Q: The target is a cytoplasmic protein from Slackia, with this sequence: MFSRFLESEHQARKDAVDQMVLDTHSRCIRNREALQHVDRCGCFYCLAIFDPQEIEEWIEDEGGDTALCPRCEIDSVLPESDEYPLTKDFLRRMYDHWF

The starting minibinder is: QAKSNERLANFIVTVRDRMRELEASPDRYSERNQFIYERLLMAEETIAERMGISLSEFRRIMSGSKDAIAAELAKRSESAAEALKEAREYMRPV

Modelled complex:
């Protein structure tokens, strides 16, 4: 019983991280407006964290423009947010799932 | 024009480096990594087609540094911006 309680709590924590990785994907598309309101962003392909003002190219997506990473040219840029940690560890988890 | 060549060179290096990582990986042949590798190949093939060369010739030409790749792109009349636009679709996170 005690051992299963600890394992259940461990699994719930792993499930919560996986869900955050899934939920965060939508923040890399149609993100021009969000990127204008934050001081940091990160690319989950090349794992760079940088100033959104470095972004020079955008894709026109229906409903809004999507940023291209100025380092690797991939449309995998996440604005900083309270909904997820903008860290290299988190960007690597995003990379591992989506790439 | 020169900026577009630099951007395409960045993308080519990105694709090439990822393919080399997968080729060296002990789990390269997993279903997930085979899918990723095939997308990288499609991106390279798309660029090669836009440039009018075989994939083999593309890889030989584009094996150098980012600056060397940009210099090779500058010798050509084909649009780097259009090549990048089309090839990038294979790298979108899905």
């Amino acid at each position: 019983m005690f051992s299963r309680f600890l394992e259940s709590e461990h699994q719930a924590r792993k499930d919560a991280v996986d869900q955050m990785v899934l939920d965060t994907h939508s923040r890399c598309i149609r993100n021009r407006e969000a990127l204008q309101h934050v001081d940091r962003c990160g690319c989950f392909y090349c794992l760079a964290i940088f100033d959104p003002q470095e972004i020079e190219e955008w894709i026109e997506d229906e409903g809004g423009d999507t940023a291209l990473c100025p380092r690797c040219e991939i449309d995998s840029v996440l604005p900083e947010s309270d909904e997820y940690p903008l860290t290299k560890d988190f960007l690597r988890r995003m990379y591992d799932h989506w790439f | 024009q020169a900026k577009s060549n630099e951007r395409l060179a960045n993308f080519i290096v990105t694709v090439r480096d990822r393919m080399r990582e997968l080729e060296a990986s002990p789990d390269r042949y997993s279903e997930r990594n085979q899918f990723i590798y095939e997308r990288l190949l499609m991106a390279e093939e798309t660029i090669a087609e836009r440039m009018g060369i075989s994939l083999s010739e593309f890889r030989r030409i584009m094996s150098g540094s980012k600056d060397a790749i940009a210099a090779e792109l500058a010798k050509r009349s084909e649009s780097a911006a259009e090549a990048l636009k089309e090839a990038r679709e294979y790298m979108r996170p899905v």

A: Every structure and binding outcome here is a prediction, with no experimental measurement behind it.

Q: Does the R18F variant retain, exceed or fall short of the starting design's binding?

A: Its predicted binding falls short. In helix 1, the binder's R18 lies against target Y95 and hydrogen-bonds to it and to the backbone of target F99. Phenylalanine cannot donate those bonds, which may be why the variant has no reliable bound position.

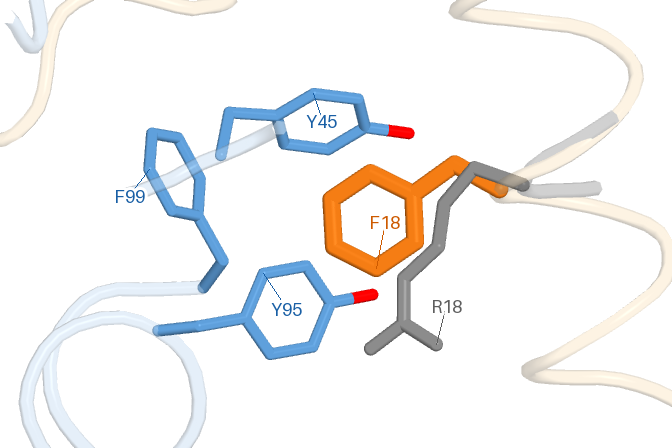
R18F is shown with the old side chain in gray, the new one in orange, and target Y45, Y95 and F99 in blue. The close-ups each come from a single predicted structure, whose polar contacts are dashed; the text follows the consensus of the predictions, so the two can differ.

Q: Is S79D worth pursuing for binding?

A: Not for binding, which is predicted to stay about the same. Neither residue at this loop position keeps in contact with the target. Elsewhere, binder R7 loses its salt bridge to target E73 at no evident cost. The starting design remains the current lead.

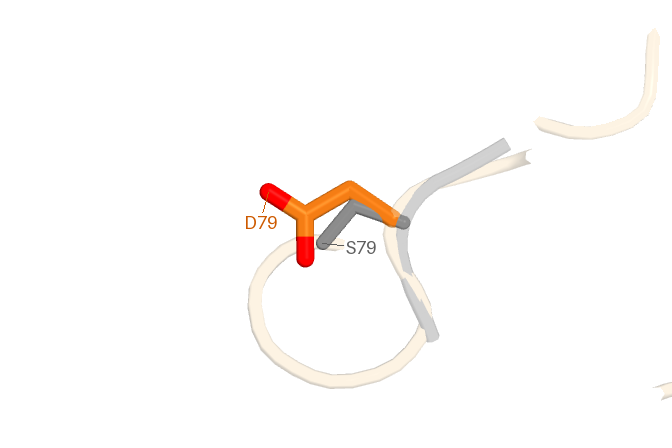
S79D is shown with the old binder laid onto the new pose and no target residue close enough to draw.

Q: How does F11I/E21Y affect the thermodynamic favourability of binding?

A: It is predicted to go down. In helix 1, binder F11 rests against target E73 and I74, while binder E21 only grazes target Y95. After the swaps, the binder's placement is uncertain. Losing the broad ring at position 11 is a plausible cause, but this pair cannot separate the effects.

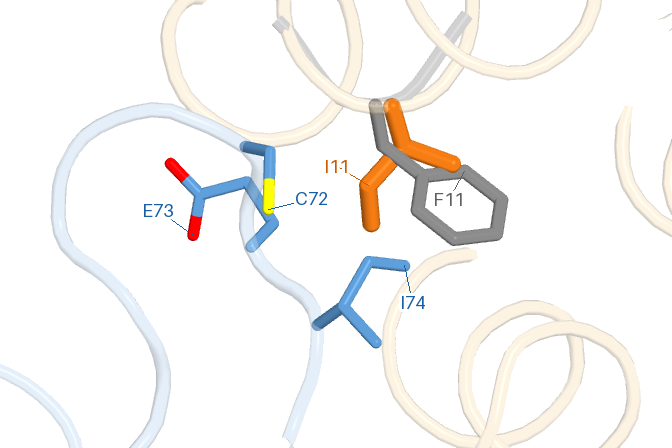
F11I is shown near target C72, E73 and I74, with the variant laid onto the earlier design's pose.

Q: True or false: T14W/P93L would cost the binder some binding.

A: True, a loss is predicted. Binder T14, in helix 1, nestles against target Y45, C72 and I74. Binder P93, in the tail loop, fits against target H25, F44 and F99, and its backbone hydrogen-bonds to H25. No dependable complex emerges for the variant. Tryptophan may crowd its site, leucine may loosen a tail that proline holds rigid, or both.

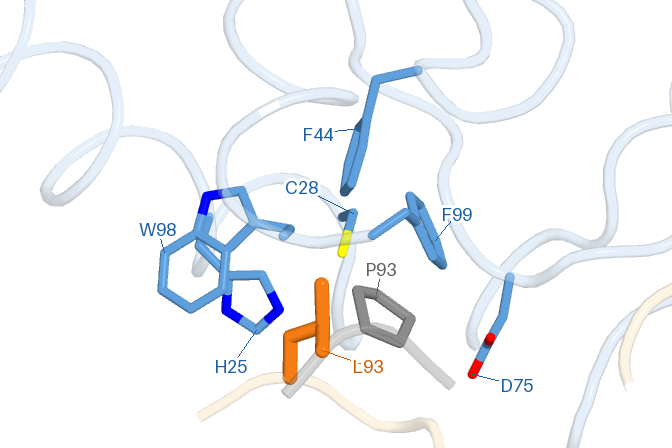
P93L is shown with target H25, C28, F44, D75, W98 and F99.

Q: Is R20E predicted to strengthen or weaken binding?

A: Neither; predicted binding stays about the same. This helix 1 position has no lasting target contact before or after, which probably explains why reversing its charge is tolerated. The swap is not kept.

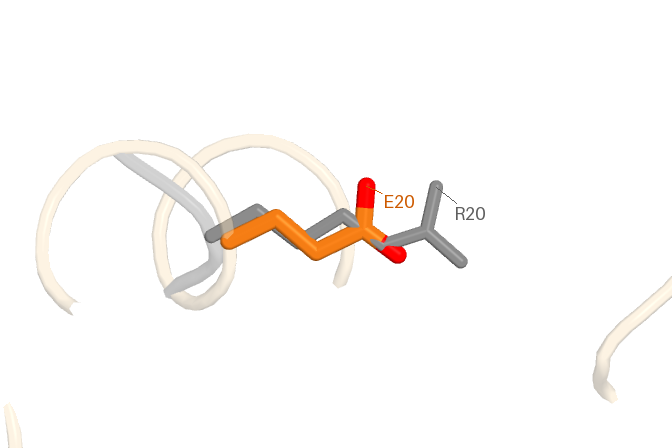
R20E is shown with no target residue near enough to draw.

Q: Does R88M/M91W match, exceed or fall short of the current lead?

A: It falls short in predicted binding. In helix 5, binder R88 leans on target L68, and binder M91 on target Y45 and I74. The variant cannot be placed with confidence. A rigid tryptophan may not fit where flexible methionine does, though losing the arginine could matter as much.

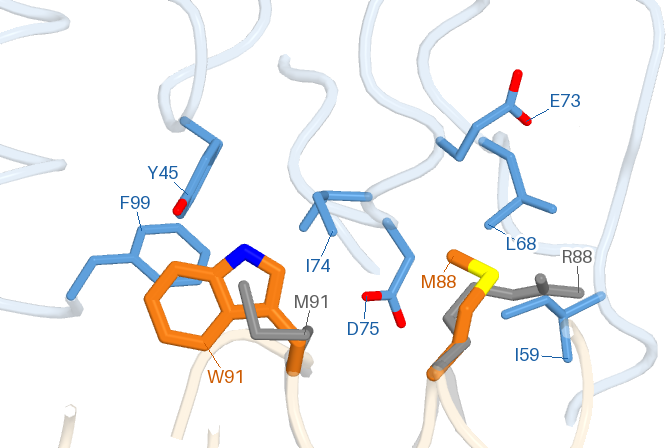
R88M/M91W is laid onto the earlier design's pose, near target residues including Y45, L68, E73 and I74.

Q: Is I36N worth pursuing?

A: Yes, it is predicted to bind better. Binder I36, in helix 2, sits against target F99. Asparagine keeps that contact and adds a hydrogen bond to the F99 backbone. Its amide offers a donor that isoleucine lacks, at a similar size, which likely explains the gain. This variant becomes the current lead.

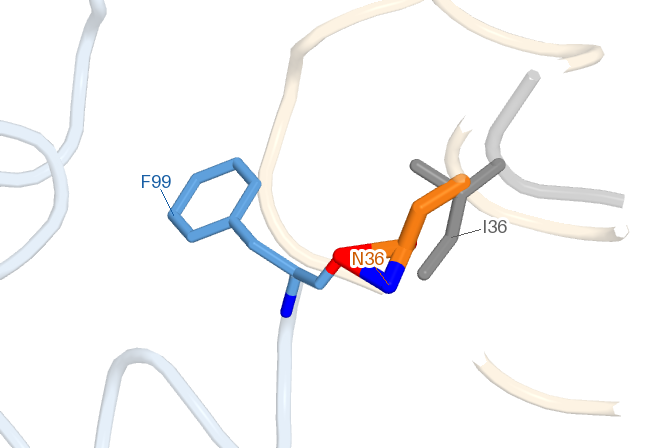
I36N is shown beside target F99.

Q: What does N10A/R92A do to the favourability of binding?

A: Computed favourability goes down. Binder N10, in helix 1, touches and hydrogen-bonds to target E73, and binder R92, in the tail, forms salt bridges with target D61 and D75. The new A10 has no stable contact, A92 merely brushes target D75 and F99, and binder P93 loses contact with D75. Removing polar partners from these acids probably hurts, though each swap's share is unknown.

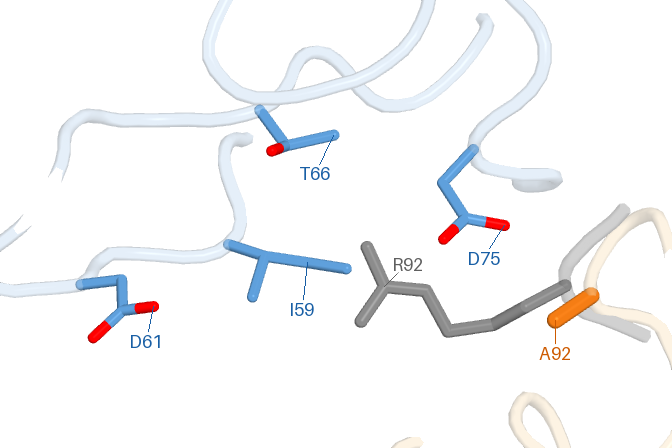
R92A is shown with target I59, D61, T66 and D75.

Q: True or false: I53V would cost some binding.

A: False; predicted binding is retained. This loop residue has no steady hold on the target in either form, so trimming one carbon seems immaterial. The current lead keeps I53.

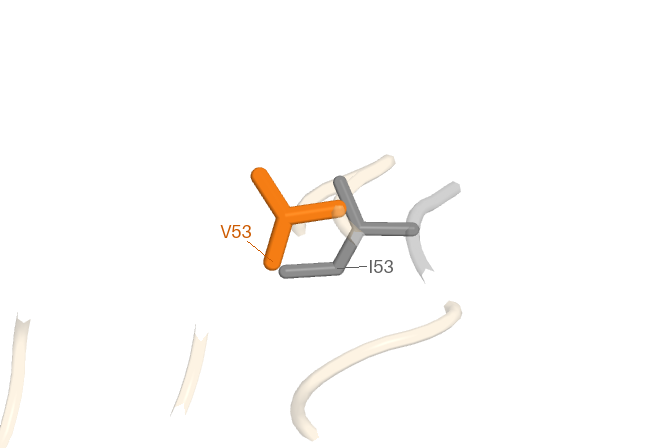
I53V is shown with no target residue within drawing range.

Q: Should R7Y/E78K strengthen or weaken binding?

A: It is predicted to strengthen it. Binder R7, in helix 1, forms salt bridges with target E56 and E57. Tyrosine trades them for a hydrogen bond to E56 while still lying against target E57 and E73. Elsewhere, new hydrogen bonds reach the target backbone, from binder T14 to C72 and from binder R32 to Y95 and F99. Binder loop position 78 stays out of contact, so tyrosine is the likelier contributor, though this pair does not prove it. Both swaps enter the current lead.

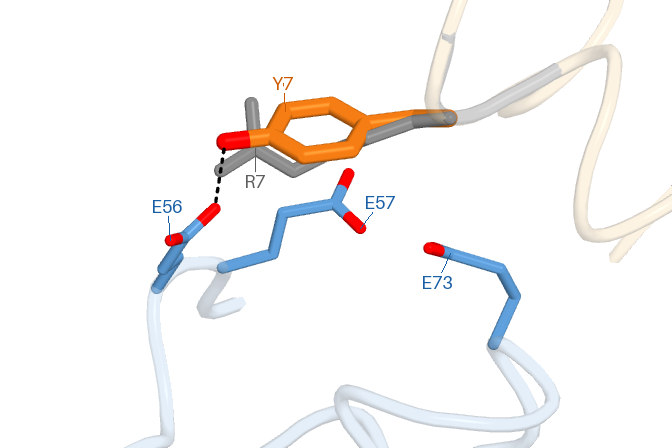
R7Y is shown with target E56, E57 and E73, with the old binder laid onto the new pose.

Q: Does F11I alone retain, exceed or fall short of the current lead's binding?

A: It falls far short in the prediction. Without the binder's F11 ring against target E73 and I74, no convincing bound arrangement remains. Isoleucine is also hydrophobic, so the site seems to need the ring's reach and flat shape as well.

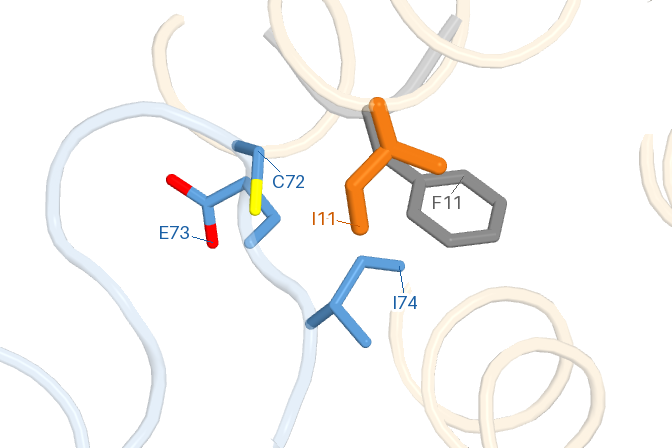
F11I is overlaid on the earlier design's pose beside target C72, E73 and I74.

Q: Is G64L worth pursuing for binding?

A: Yes, its modelled binding is better, and it becomes the current lead. Neither residue at this loop position holds a target contact. Binder R32 even loses its hydrogen bonds to the backbone of target Y95 and F99, and binder R92 its salt bridge to target D61. The contacts do not explain this gain.

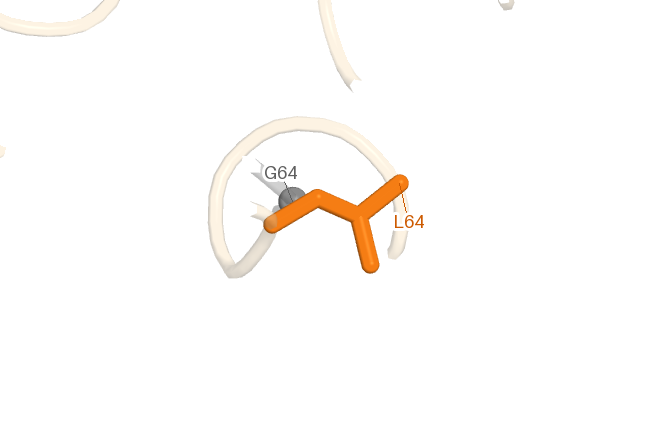
G64L is shown with no target residue close enough to include.

Q: How is the favourability of binding affected by Y7K/S56E?

A: It is predicted to drop sharply. Lysine at binder position 7 still touches target E73, but loses tyrosine's hydrogen bond to target E56 and its contact with E57. Salt bridges from binder R32 to target D96 and binder R88 to target E73 also disappear. Binder position 56, in helix 3, makes no regular contact either way, so suspicion falls mainly on Y7K.

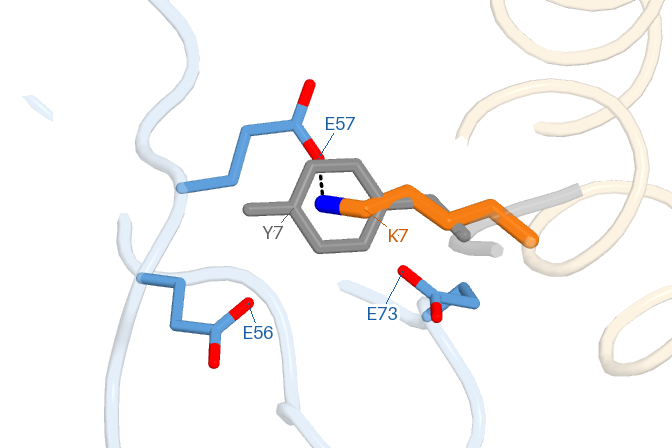
Y7K is shown with target E56, E57 and E73.

Q: True or false: Y7R/N36T would cost some binding.

A: True, and the predicted loss is large. Binder R7 regains salt bridges to target E56 and E57, as does binder R92 to target D61. But binder T36 only skims target F99, without asparagine's bond to its backbone. Binder R32 also loses its salt bridge to target D96, and binder R88 its salt bridge and hydrogen bond to target E73. Either swap could be responsible.

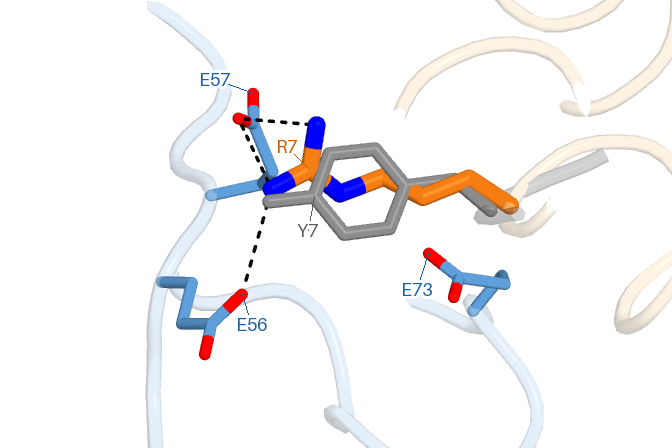
Y7R, from the Y7R/N36T variant, is shown with target E56, E57 and E73.

Q: Is Y7R alone predicted to strengthen or weaken binding?

A: It is predicted to weaken it greatly, which isolates the value of tyrosine. Arginine forms salt bridges with target E56, E57 and E73, binder R92 regains target D61, and binder T14 gains contact with target I74. Yet binder R32 loses its packing and salt bridge with target D96, and binder R88 its hydrogen bond to the target's E73 backbone. Even among acids, a ring with a hydroxyl may seat the whole interface better than a flexible positive side chain.

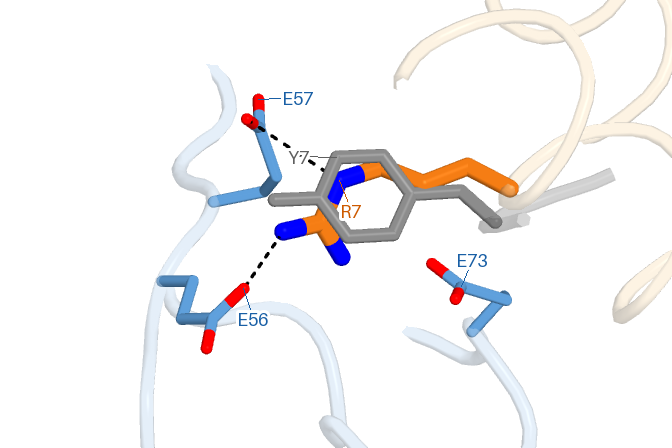
The single swap Y7R is shown with target E56, E57 and E73.

Q: Does R88A match, exceed or fall short of the current lead?

A: Its expected binding falls far short. In the current lead, R88 rests on target L68, forms a salt bridge with target E73 and hydrogen-bonds to that residue's backbone. Alanine has neither the reach nor the charge for this, and the variant has no well-defined docking. The arginine appears to anchor helix 5.

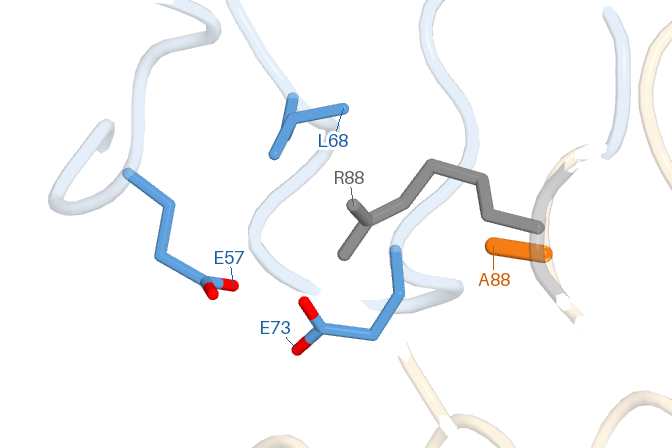
R88A is laid onto the earlier design's pose near target E57, L68 and E73.

Q: Is K3M/E38A worth pursuing?

A: No, it is predicted to bind far worse. Binder K3, in helix 1, forms a salt bridge with target E56, which uncharged methionine scarcely touches. Binder position 38, in helix 2, has no persistent target contact in either form. The lost charge pair is the visible explanation, but an indirect effect of E38A remains possible.

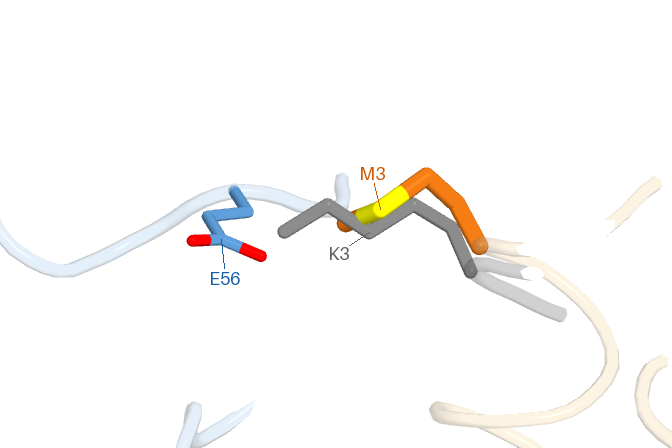
K3M is shown beside target E56.

Q: How does E38H/L40A affect the favourability of binding?

A: It goes down in the prediction. In helix 2, binder position 38 still makes no contact, and alanine gives up L40's light touch on target Y45. Binder T14 gains contact with target I74, and binder R18 with target Y45 and the F99 backbone, but binder R32 loses its packing and salt bridge with target D96. Helix 2 may settle differently, though neither swap can be singled out.

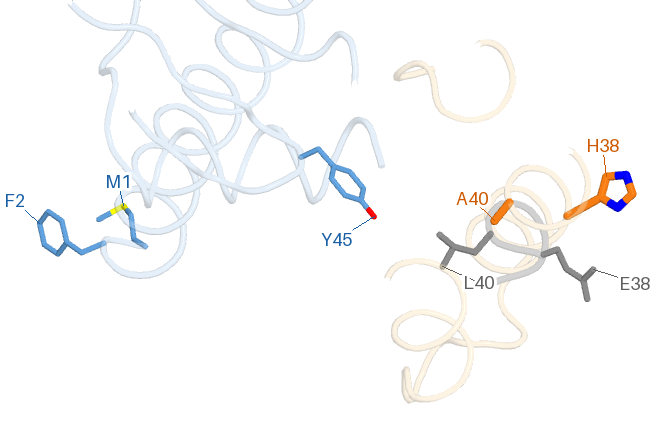
E38H/L40A is shown with target M1, F2 and Y45.

Q: True or false: L40I/L84N would cost some binding.

A: True, a large loss is expected. Binder L40 only grazes target Y45, and binder L84, in helix 5, hardly meets target E57 and E73, yet the variant has no trustworthy bound position. Such faint contacts explain little. One or both leucines may support the binder's own fold.

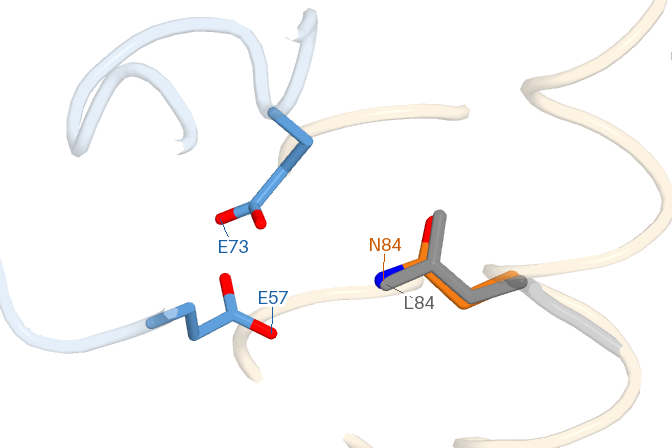
L84N is laid onto the earlier design's pose near target E57 and E73.

Q: Which design comes out best overall?

A: The one carrying R7Y/I36N/G64L/E78K. It is predicted to bind far better than the start, with a confidently modelled interface. Its sequence is: QAKSNEYLANFIVTVRDRMRELEASPDRYSERNQFNYERLLMAEETIAERMGISLSEFRRIMSLSKDAIAAELAKRSKSAAEALKEAREYMRPV

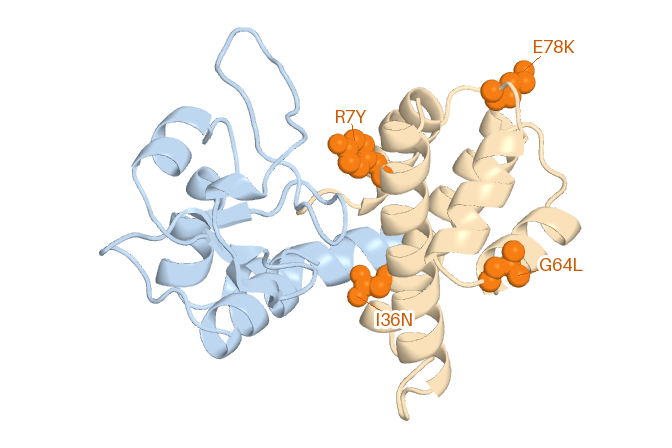
The final complex is shown with the target in pale blue, the binder in pale orange, and the R7Y/I36N/G64L/E78K side chains as orange spheres.

Q: What does this target want from a binder?

A: At the target's acidic E56, E57, E73 and D75, the predictions favour a mix of charged and neutral partners. Binder K3, R88 and R92 supply salt bridges, while the binder's Y7 ring and N10 amide combine close packing with hydrogen bonds.

Around target Y45 and I74, they favour the binder's aromatic F11, small T14 and flexible M91, with binder P93 against target F44 and F99. Near the target's C-terminus, binder R32 pairs with D96, the amide of binder N36 bonds to the F99 backbone, and binder V94 meets W98 backbone to backbone. Single swaps give the firmest support to binder Y7, F11, N36 and R88; the others rest on paired swaps or contacts alone.

The predictions argue against arginine and probably lysine at binder position 7, isoleucine at 11, phenylalanine at 18 and alanine at 88. Less certainly, they discourage extra bulk at 14 or 91, stripping the polar groups from 3, 10 or 92, and disturbing binder L40, L84 or P93. They also favour leucine at binder position 64, for reasons the contacts do not reveal.